# Substitutions in an antibody Fv modelled against a bacterial plasmid stabilization system protein

The target is a bacterial plasmid stabilization system protein.

Target sequence: MVIYRTDDFLHDVEKLPTEAKRLLKKQEAIFIKSWLDPRLHVKKLKGFEGVYSIRITRRYRVLFYFRAKDAVFFAVGHRKEIYKRK

Starting Fv, numbered sequentially along each chain: VH: QVQLVQSGAEVRKPGASVTVSCKTSGYTGTRQDIVWVRQAPGQGLEWMGVILLSAGGAYFAQKFKGRVTLTRDTSTSTVFMELSSLRSDDTAIYYCARDIVLFLSRGLIFLIDFWGQGTLVTVSS VL: DIVMTQSPLSLPVTPGEAASISCRSSQSLVGSNLGSLLDWYLQKPGQSPQLLIYLASNRFTGVPHRFSGSGSGTEFTLKISRVEAEDVGVYYCMQTLGEYTFGQGTKVEIK

Predicted starting complex, target first:
Amino acid sequence: MVIYRTDDFLHDVEKLPTEAKRLLKKQEAIFIKSWLDPRLHVKKLKGFEGVYSIRITRRYRVLFYFRAKDAVFFAVGHRKEIYKRK
Amino acid sequence: QVQLVQSGAEVRKPGASVTVSCKTSGYTGTRQDIVWVRQAPGQGLEWMGVILLSAGGAYFAQKFKGRVTLTRDTSTSTVFMELSSLRSDDTAIYYCARDIVLFLSRGLIFLIDFWGQGTLVTVSS
Amino acid sequence: DIVMTQSPLSLPVTPGEAASISCRSSQSLVGSNLGSLLDWYLQKPGQSPQLLIYLASNRFTGVPHRFSGSGSGTEFTLKISRVEAEDVGVYYCMQTLGEYTFGQGTKVEIK
Repeated sequence: MVIYRTDDFLHDVEKLPTEAKRLLKKQEAIFIKSWLDPRLHVKKLKGFEGVYSIRITRRYRVLFYFRAKDAVFFAVGHRKEIYKRK
Repeated sequence: QVQLVQSGAEVRKPGASVTVSCKTSGYTGTRQDIVWVRQAPGQGLEWMGVILLSAGGAYFAQKFKGRVTLTRDTSTSTVFMELSSLRSDDTAIYYCARDIVLFLSRGLIFLIDFWGQGTLVTVSS
Repeated sequence: DIVMTQSPLSLPVTPGEAASISCRSSQSLVGSNLGSLLDWYLQKPGQSPQLLIYLASNRFTGVPHRFSGSGSGTEFTLKISRVEAEDVGVYYCMQTLGEYTFGQGTKVEIK
């Protein structure tokens, strides 16, 4: 499984707190090995077909969709804000 | 406005390779992939593959695996399709097209919305 | 691969008449709660294809209301309520559920 990262995602990463950036790298490493690993807390977005979330911290989430067999990370941010950015 | 401008017509002999370029211009804020579709004379449309613009990953129709290579040059907003080991039945118009993620109120879909002008590749002895 | 089958392959029409084009898939195209993953394209003579309909029934921006799509699952129809001379060309259905595949095309001509 390859992770592709959009420009918007990369810009979001730069805005993250330092601890969240570090934990994102950890979660990406887990994701590459097994995207259904329980530590990722993968969820389908309710009411929005085709988009998934993974947990970075209690407060921060990554949003992604699949393209063929790989993942495209397109947003990361605070859980209170990130689901409004469609 | 979005434009996809392709390189000019090519003539090749069987066994050779050909490269078709596709330069995108216009709007750049949308997540975009580039698909390649060909059309043999008097025939229908045939999807060949897709290149992901975020990281340059590529996926190919099973029929074309091993013969087609998709690459990109981000500095010029250009993608390249190379088809090798050409046969006479590879004579076709080759199109690039924009494949976008369309975010609807209830989910997302992928959509081919704009096409290049096409590039005729003729393979003859 | 998901096979897309169109009928008729040739459709001569008189200007002002309705036209109807069928598309059948080898398996259900219901891939989400958004509906069926089936798009329609028109390729006018000497031109690149252009998008008409997505998700079986949604007109793309700028597409005249005389074009309408219907159907679900494995059976789909594109209708042109009153054919105009500019509607001449080859119409293709395409599925996006799996590896993209097109129908054979339906050539609409003025007779």

All structures and binding outcomes here are computational predictions, and none has been measured.

## Heavy S54Y

The starting Fv is the first baseline. Its heavy Ser54, in CDR-H2, only grazes target Arg5 and Thr6. With tyrosine in its place, predicted affinity is essentially unchanged, and serine stays. The ring makes only marginal contact with target Arg5 and Asp7, so its bulk seems to add little useful surface.

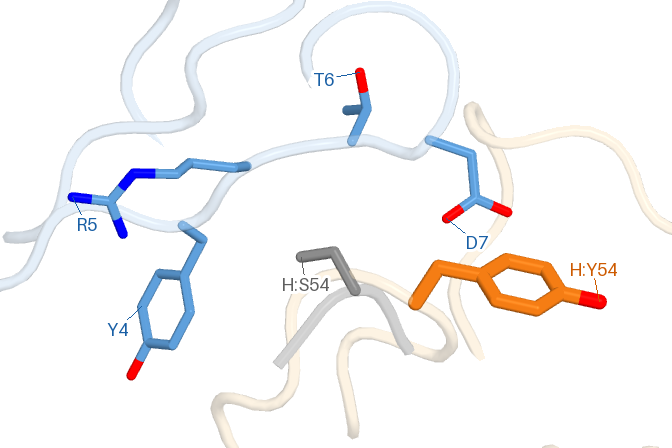
Heavy S54Y near target Tyr4, Arg5, Thr6 and Asp7, with the old side chain gray, the new one orange and target residues blue. The close-ups each come from a single predicted structure, whose polar contacts are dashed; the discussion ignores those that don't recur across predictions.

## Heavy F110D

Aspartate replaces heavy Phe110, a CDR-H3 residue that lies against target Tyr65 and Arg67. Predicted affinity falls sharply, and the design is discarded. The complex cannot be modelled reliably, so no new contacts can be assigned. Although aspartate could in principle pair with arginine, the position probably needs the broad nonpolar face of the ring.

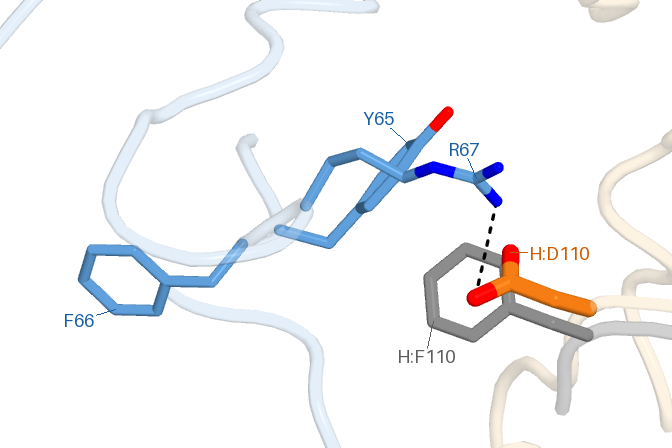
Heavy F110D with target Tyr65, Phe66 and Arg67.

## Heavy G107T

Heavy Gly107 in CDR-H3, just within reach of target Phe48 and Glu49, becomes threonine. This design is predicted to bind worse, so glycine is retained. Thr107 rests on Glu49 and a few neighboring contacts form, but light Ser32 and Leu34 lose their packing on that glutamate. A branched side chain may crowd the spot where both chains meet the target loop.

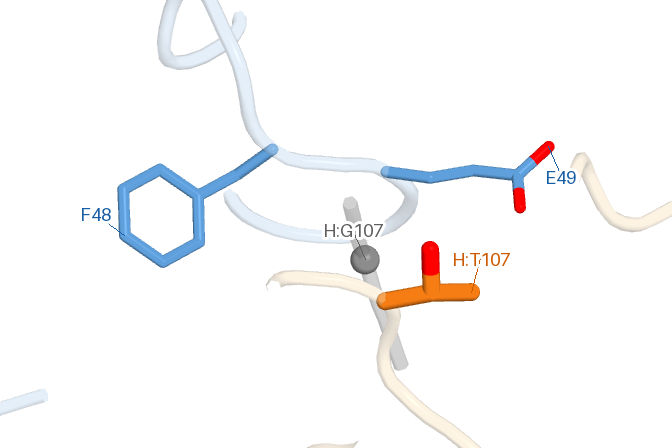
Heavy G107T beside target Phe48 and Glu49.

## Heavy S54F

Phenylalanine now takes the place of heavy Ser54, which brushes target Arg5 and Thr6. The design scores level with the baseline and is not adopted. The ring does settle against target Thr6 and Asp7, but these polar residues presumably offer little hydrophobic reward. Both aromatic substitutions here are tolerated without a predicted benefit.

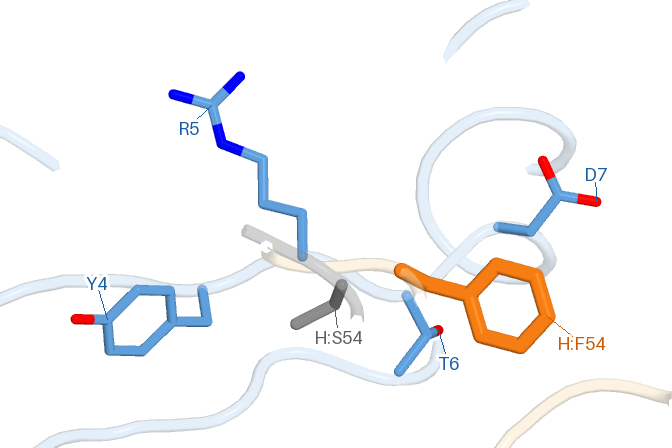
Heavy S54F alongside target residues Tyr4 through Asp7.

## Heavy Y59Q

Heavy Tyr59 in CDR-H2 leans on target Ala68 and hydrogen-bonds to Asp70. When it becomes glutamine, predicted binding is stronger, and the design becomes the baseline.

Gln59 preserves the bond to Asp70, packs against target Arg67 and hydrogen-bonds to that residue's backbone. Elsewhere, light Tyr100 gains a hydrogen bond to Arg67 and heavy Ala55 meets target Thr6, while light Leu34 loses its packing on target Glu49. A flexible amide that can both donate and accept hydrogen bonds likely fits this polar patch better than a rigid ring.

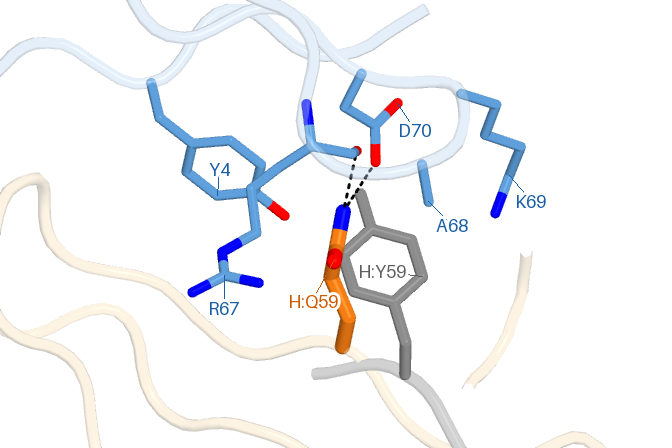
Heavy Y59Q with target Tyr4, Arg67, Ala68, Lys69 and Asp70.

## Heavy V101A

Alanine shortens heavy Val101, which sits against target Tyr65 from CDR-H3. Predicted affinity is lower, and valine remains. Ala101 makes no consistent contact with the target, and heavy Leu108 draws away from target Gly50. Removing two methyl groups probably leaves a gap in the nonpolar cover over Tyr65.

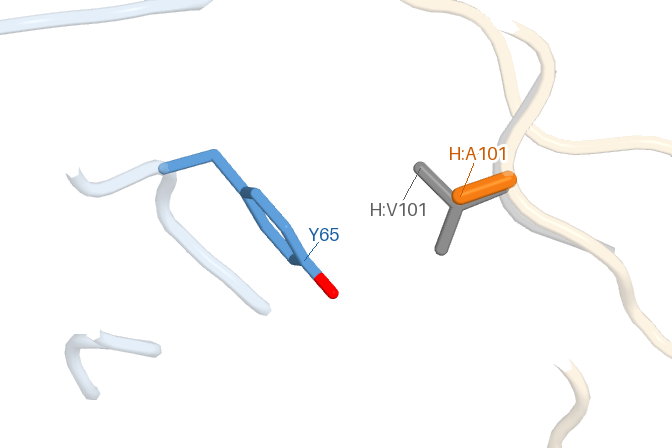
Heavy V101A next to target Tyr65.

## Heavy T30S

In CDR-H1, serine replaces heavy Thr30, which has only a glancing contact with target Asp8. Predicted affinity holds steady, and the baseline stands. Ser30 is equally peripheral, suggesting that the threonine methyl group contributes little.

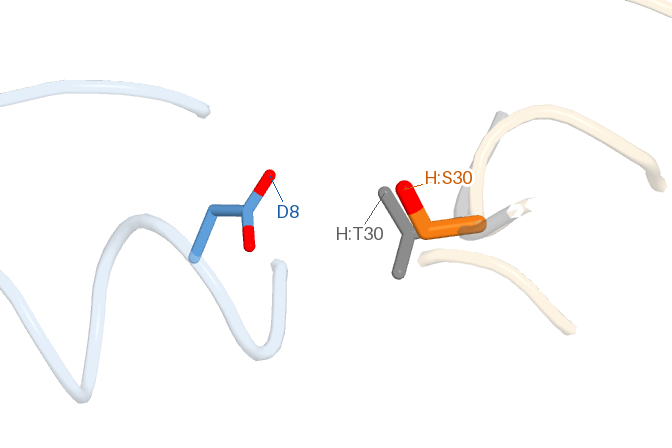
Heavy T30S near target Asp8.

## Heavy L52N

Heavy Leu52 in CDR-H2, which contacts both Tyr4 and Arg67 of the target, is changed to asparagine. The design scores below the baseline and is dropped. Asn52 holds neither contact, and losses extend to the packing of heavy Ala55 on target Thr6 and heavy Gln59 on Arg67. Leucine likely supplies a nonpolar surface for the tyrosine ring and the arginine's aliphatic stem that a polar amide cannot match.

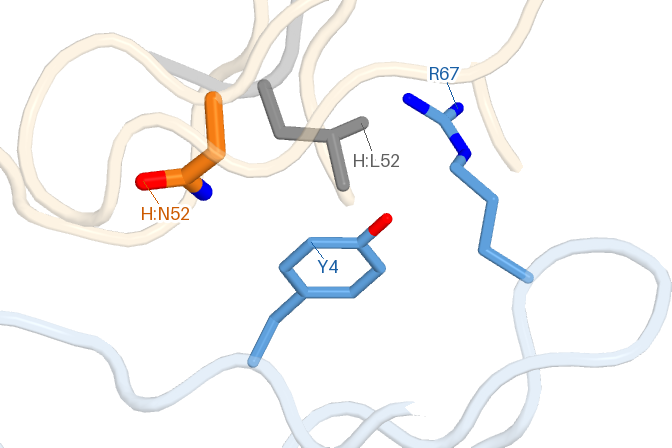
Heavy L52N with target Tyr4 and Arg67.

## Heavy D33R

Heavy Asp33 in CDR-H1 forms a salt bridge with target Arg67, and arginine reverses its charge. Predicted binding is far weaker, so aspartate is kept. No dependable binding arrangement emerges for this design. The likely cause is the loss of the ion pair, compounded by a bulky positive group facing another arginine.

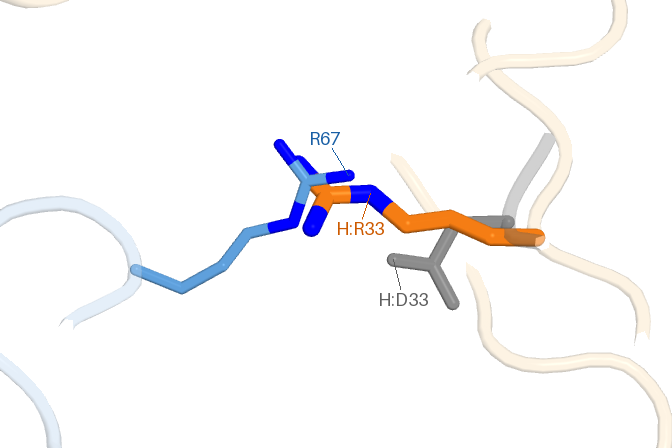
Heavy D33R, superimposed on the baseline pose, with target Arg67.

## Light N33Y

Tyrosine is substituted for light Asn33, a CDR-L1 residue resting on target Glu49. The design is predicted to bind about as well as the baseline and is not carried forward. Tyr33 touches target Gly47 and Glu49 and makes a backbone hydrogen bond with the latter, while light Leu34 regains its packing there. These added contacts do not explain the flat result.

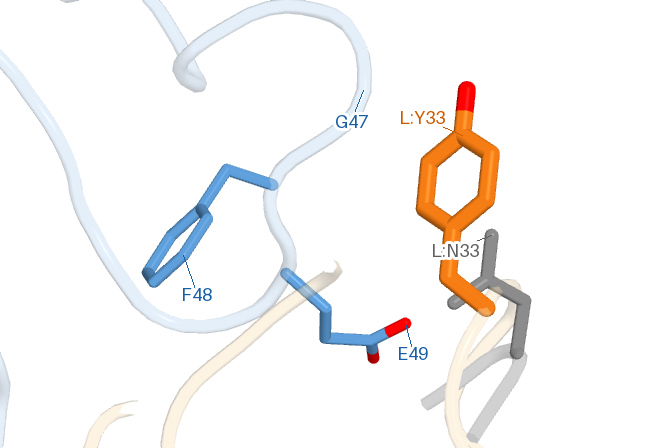
Light N33Y beside target Gly47, Phe48 and Glu49.

## Heavy D33G

Glycine removes the side chain of heavy Asp33, the salt-bridge partner of target Arg67. Predicted affinity falls, and the design is set aside. Gly33 has no stable target contact, and light Tyr100 loses its own hydrogen bond to Arg67. The aspartate may therefore both attract the arginine and position it for other partners.

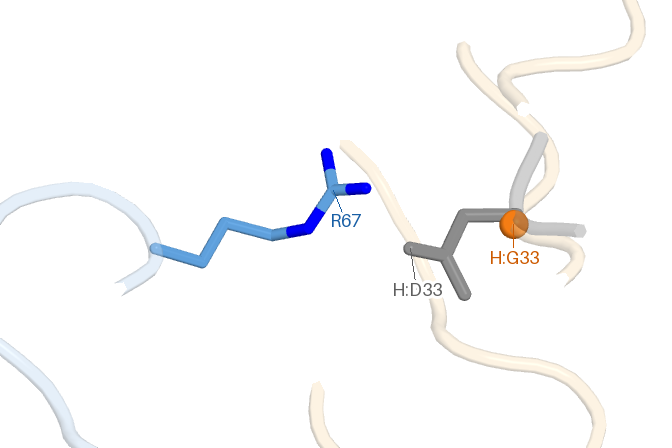
Heavy D33G with target Arg67.

## Light S32D

Light Ser32 in CDR-L1 lies against target Glu49 and is replaced by aspartate. Predicted affinity rises, and this design, which also carries heavy Y59Q, is the new baseline.

Asp32 forms a salt bridge with target Lys44. Light Asp32, Asn33 and Leu34 all gain backbone hydrogen bonds with Glu49, and Leu34 packs on it again, although heavy Leu108 loses contact with target Gly50. Pairing with the lysine plausibly anchors CDR-L1 so that its main chain can cradle the glutamate, despite the added negative charge nearby.

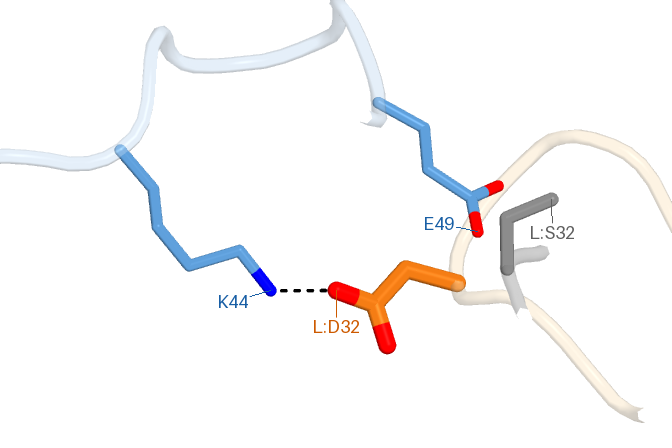
Light S32D with target Lys44 and Glu49.

## Heavy T30S with light Asp32 present

Serine again replaces heavy Thr30, which in this baseline has no persistent target contact. Predicted binding is much the same, and threonine stays. Ser30 also remains clear of the target, consistent with a position at the margin of the interface.

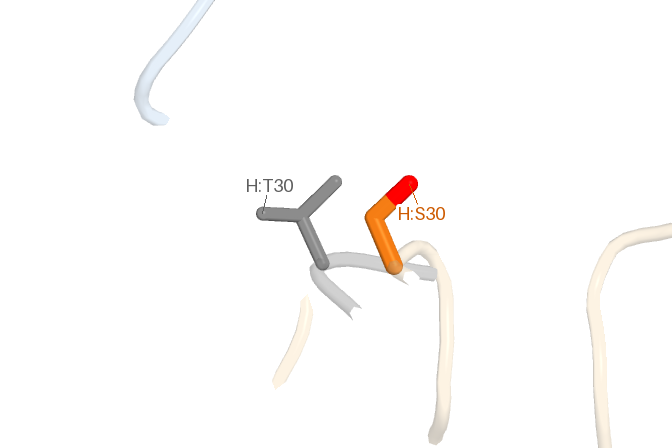
Heavy T30S, with no target residue close enough to be drawn.

## Heavy L104M

Methionine replaces heavy Leu104, a CDR-H3 residue that only skims target Phe48. The design is predicted to bind much worse and is rejected. Met104 makes no steady contact, neighboring heavy Phe103 comes off Phe48, and heavy Ala58 loses a backbone hydrogen bond with target Tyr4. The slight direct contact of leucine cannot account for so large an effect. Its branched shape may instead support the loop conformation that presents Phe103.

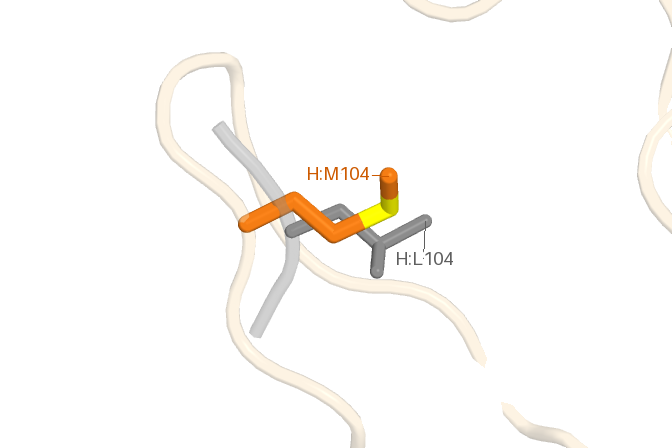
Heavy L104M, with no target residue near enough to appear.

## Heavy D33V

Valine is placed at heavy position 33, where aspartate pairs with target Arg67. Predicted affinity is lower than that of the baseline, which is retained. Val33 packs against Arg67, but the Fv shifts on the target. Some CDR-H2 contacts form while others break, including the hydrogen bond from heavy Gln59 to the Arg67 backbone. Together with the glycine and arginine designs, this suggests that the position needs a negative charge, for which packing is no replacement.

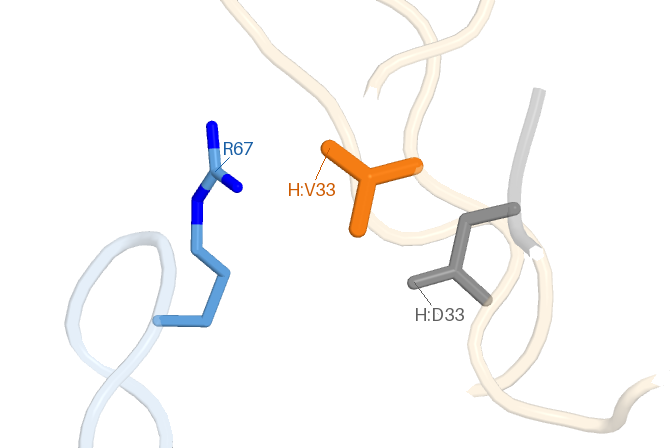
Heavy D33V next to target Arg67.

## Light L37R

Light Leu37 in CDR-L1, which has no regular contact with the target, becomes arginine. The design scores above the baseline and replaces it. Arg37 reaches target Glu49 and forms a salt bridge, with no other contacts gained or lost. The long, positive side chain probably helps by giving a charged partner to a glutamate otherwise held by packing and backbone hydrogen bonds.

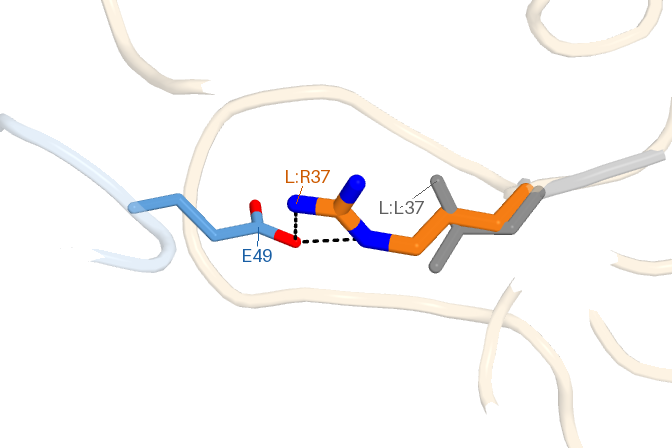
Light L37R with target Glu49.

## Heavy G57M

Heavy Gly57 in CDR-H2 lies at the edge of contact with target Tyr4 and is changed to methionine. Predicted affinity drops steeply, so glycine is kept. Met57 packs on Tyr4 and heavy Ser54 meets target Thr6, but heavy Ala55 leaves Thr6 and heavy Phe103 leaves target Lys86. This exchange does not readily explain the size of the drop. The loop may depend on the small size or backbone freedom of glycine.

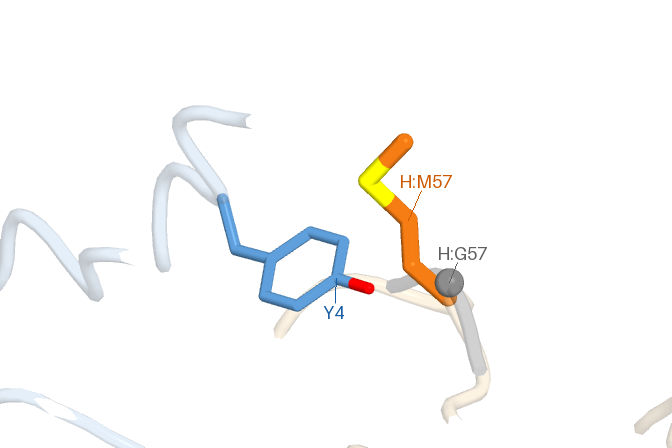
Heavy G57M beside target Tyr4.

## Heavy S105R

Arginine replaces heavy Ser105 in CDR-H3, which lightly touches target Gly47 and Phe48. There is no appreciable change in predicted affinity, and the baseline is unaltered. Arg105 only brushes Phe48 and forms no salt bridge, so its charge apparently finds no partner.

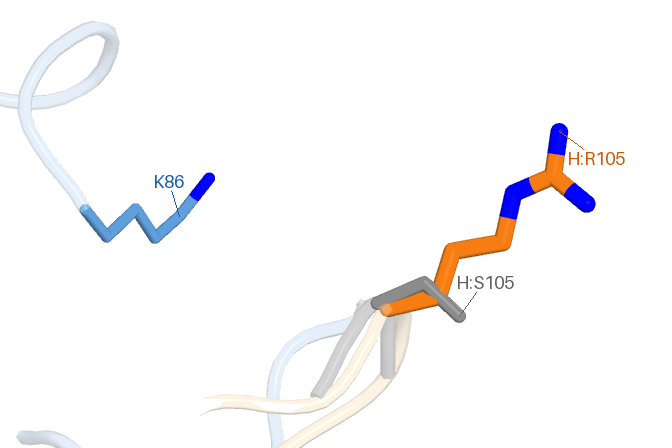
Heavy S105R near target Lys86.

## The final design

The best design combines heavy Y59Q with light S32D/L37R. It is predicted to bind far better than the starting Fv, and its interface is modelled with confidence.

Final sequence: VH: QVQLVQSGAEVRKPGASVTVSCKTSGYTGTRQDIVWVRQAPGQGLEWMGVILLSAGGAQFAQKFKGRVTLTRDTSTSTVFMELSSLRSDDTAIYYCARDIVLFLSRGLIFLIDFWGQGTLVTVSS VL: DIVMTQSPLSLPVTPGEAASISCRSSQSLVGDNLGSRLDWYLQKPGQSPQLLIYLASNRFTGVPHRFSGSGSGTEFTLKISRVEAEDVGVYYCMQTLGEYTFGQGTKVEIK

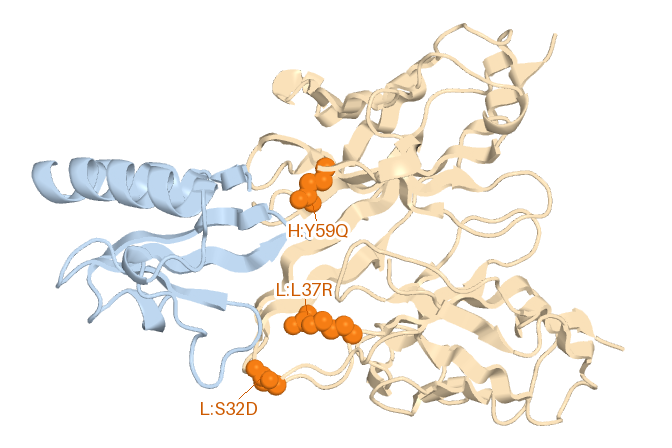
The final complex, with the target pale blue, the binder pale orange and the side chains that differ from the start shown as orange spheres.

## What the predictions favor against this target

The predictions favor a binder that surrounds two charged target residues, Arg67 and Glu49, and covers nearby aromatic residues with nonpolar side chains.

Target Arg67, on a strand, forms salt bridges with heavy Asp33 and Asp99 and a hydrogen bond with light Tyr100. An acidic side chain is preferred at heavy position 33. At heavy position 59, glutamine links the Arg67 backbone with target Asp70 and is favored over tyrosine.

The target loop carrying Lys44 and Glu49 rewards complementary charges in CDR-L1: aspartate at light position 32 for the lysine, and arginine at light position 37 for the glutamate. The main chains of light residues 32 to 34 and of heavy Arg106 and Leu108 add hydrogen bonds with Glu49.

Nonpolar packing comes from heavy Leu52 on target Tyr4 and Arg67, heavy Val101 on target Tyr65, and heavy Phe110 on both Tyr65 and Arg67. The smaller or more polar replacements tried at these positions all lower predicted affinity. Heavy Phe103 and Leu108 extend the cover to target Phe48, Val51 and Phe74, although neither is varied.

The predictions argue against removing or reversing the charge at heavy position 33, adding bulk at heavy Gly57 or Gly107, and exchanging heavy Leu104 for methionine. The last three of these positions may matter through loop shape or crowding, since they hardly touch the target. The substitutions tried at heavy positions 30, 54 and 105 and light position 33 bring no predicted gain, even where they add contacts. Each favorable substitution instead supplies a hydrogen bond or opposite charge to a specific partner on the target.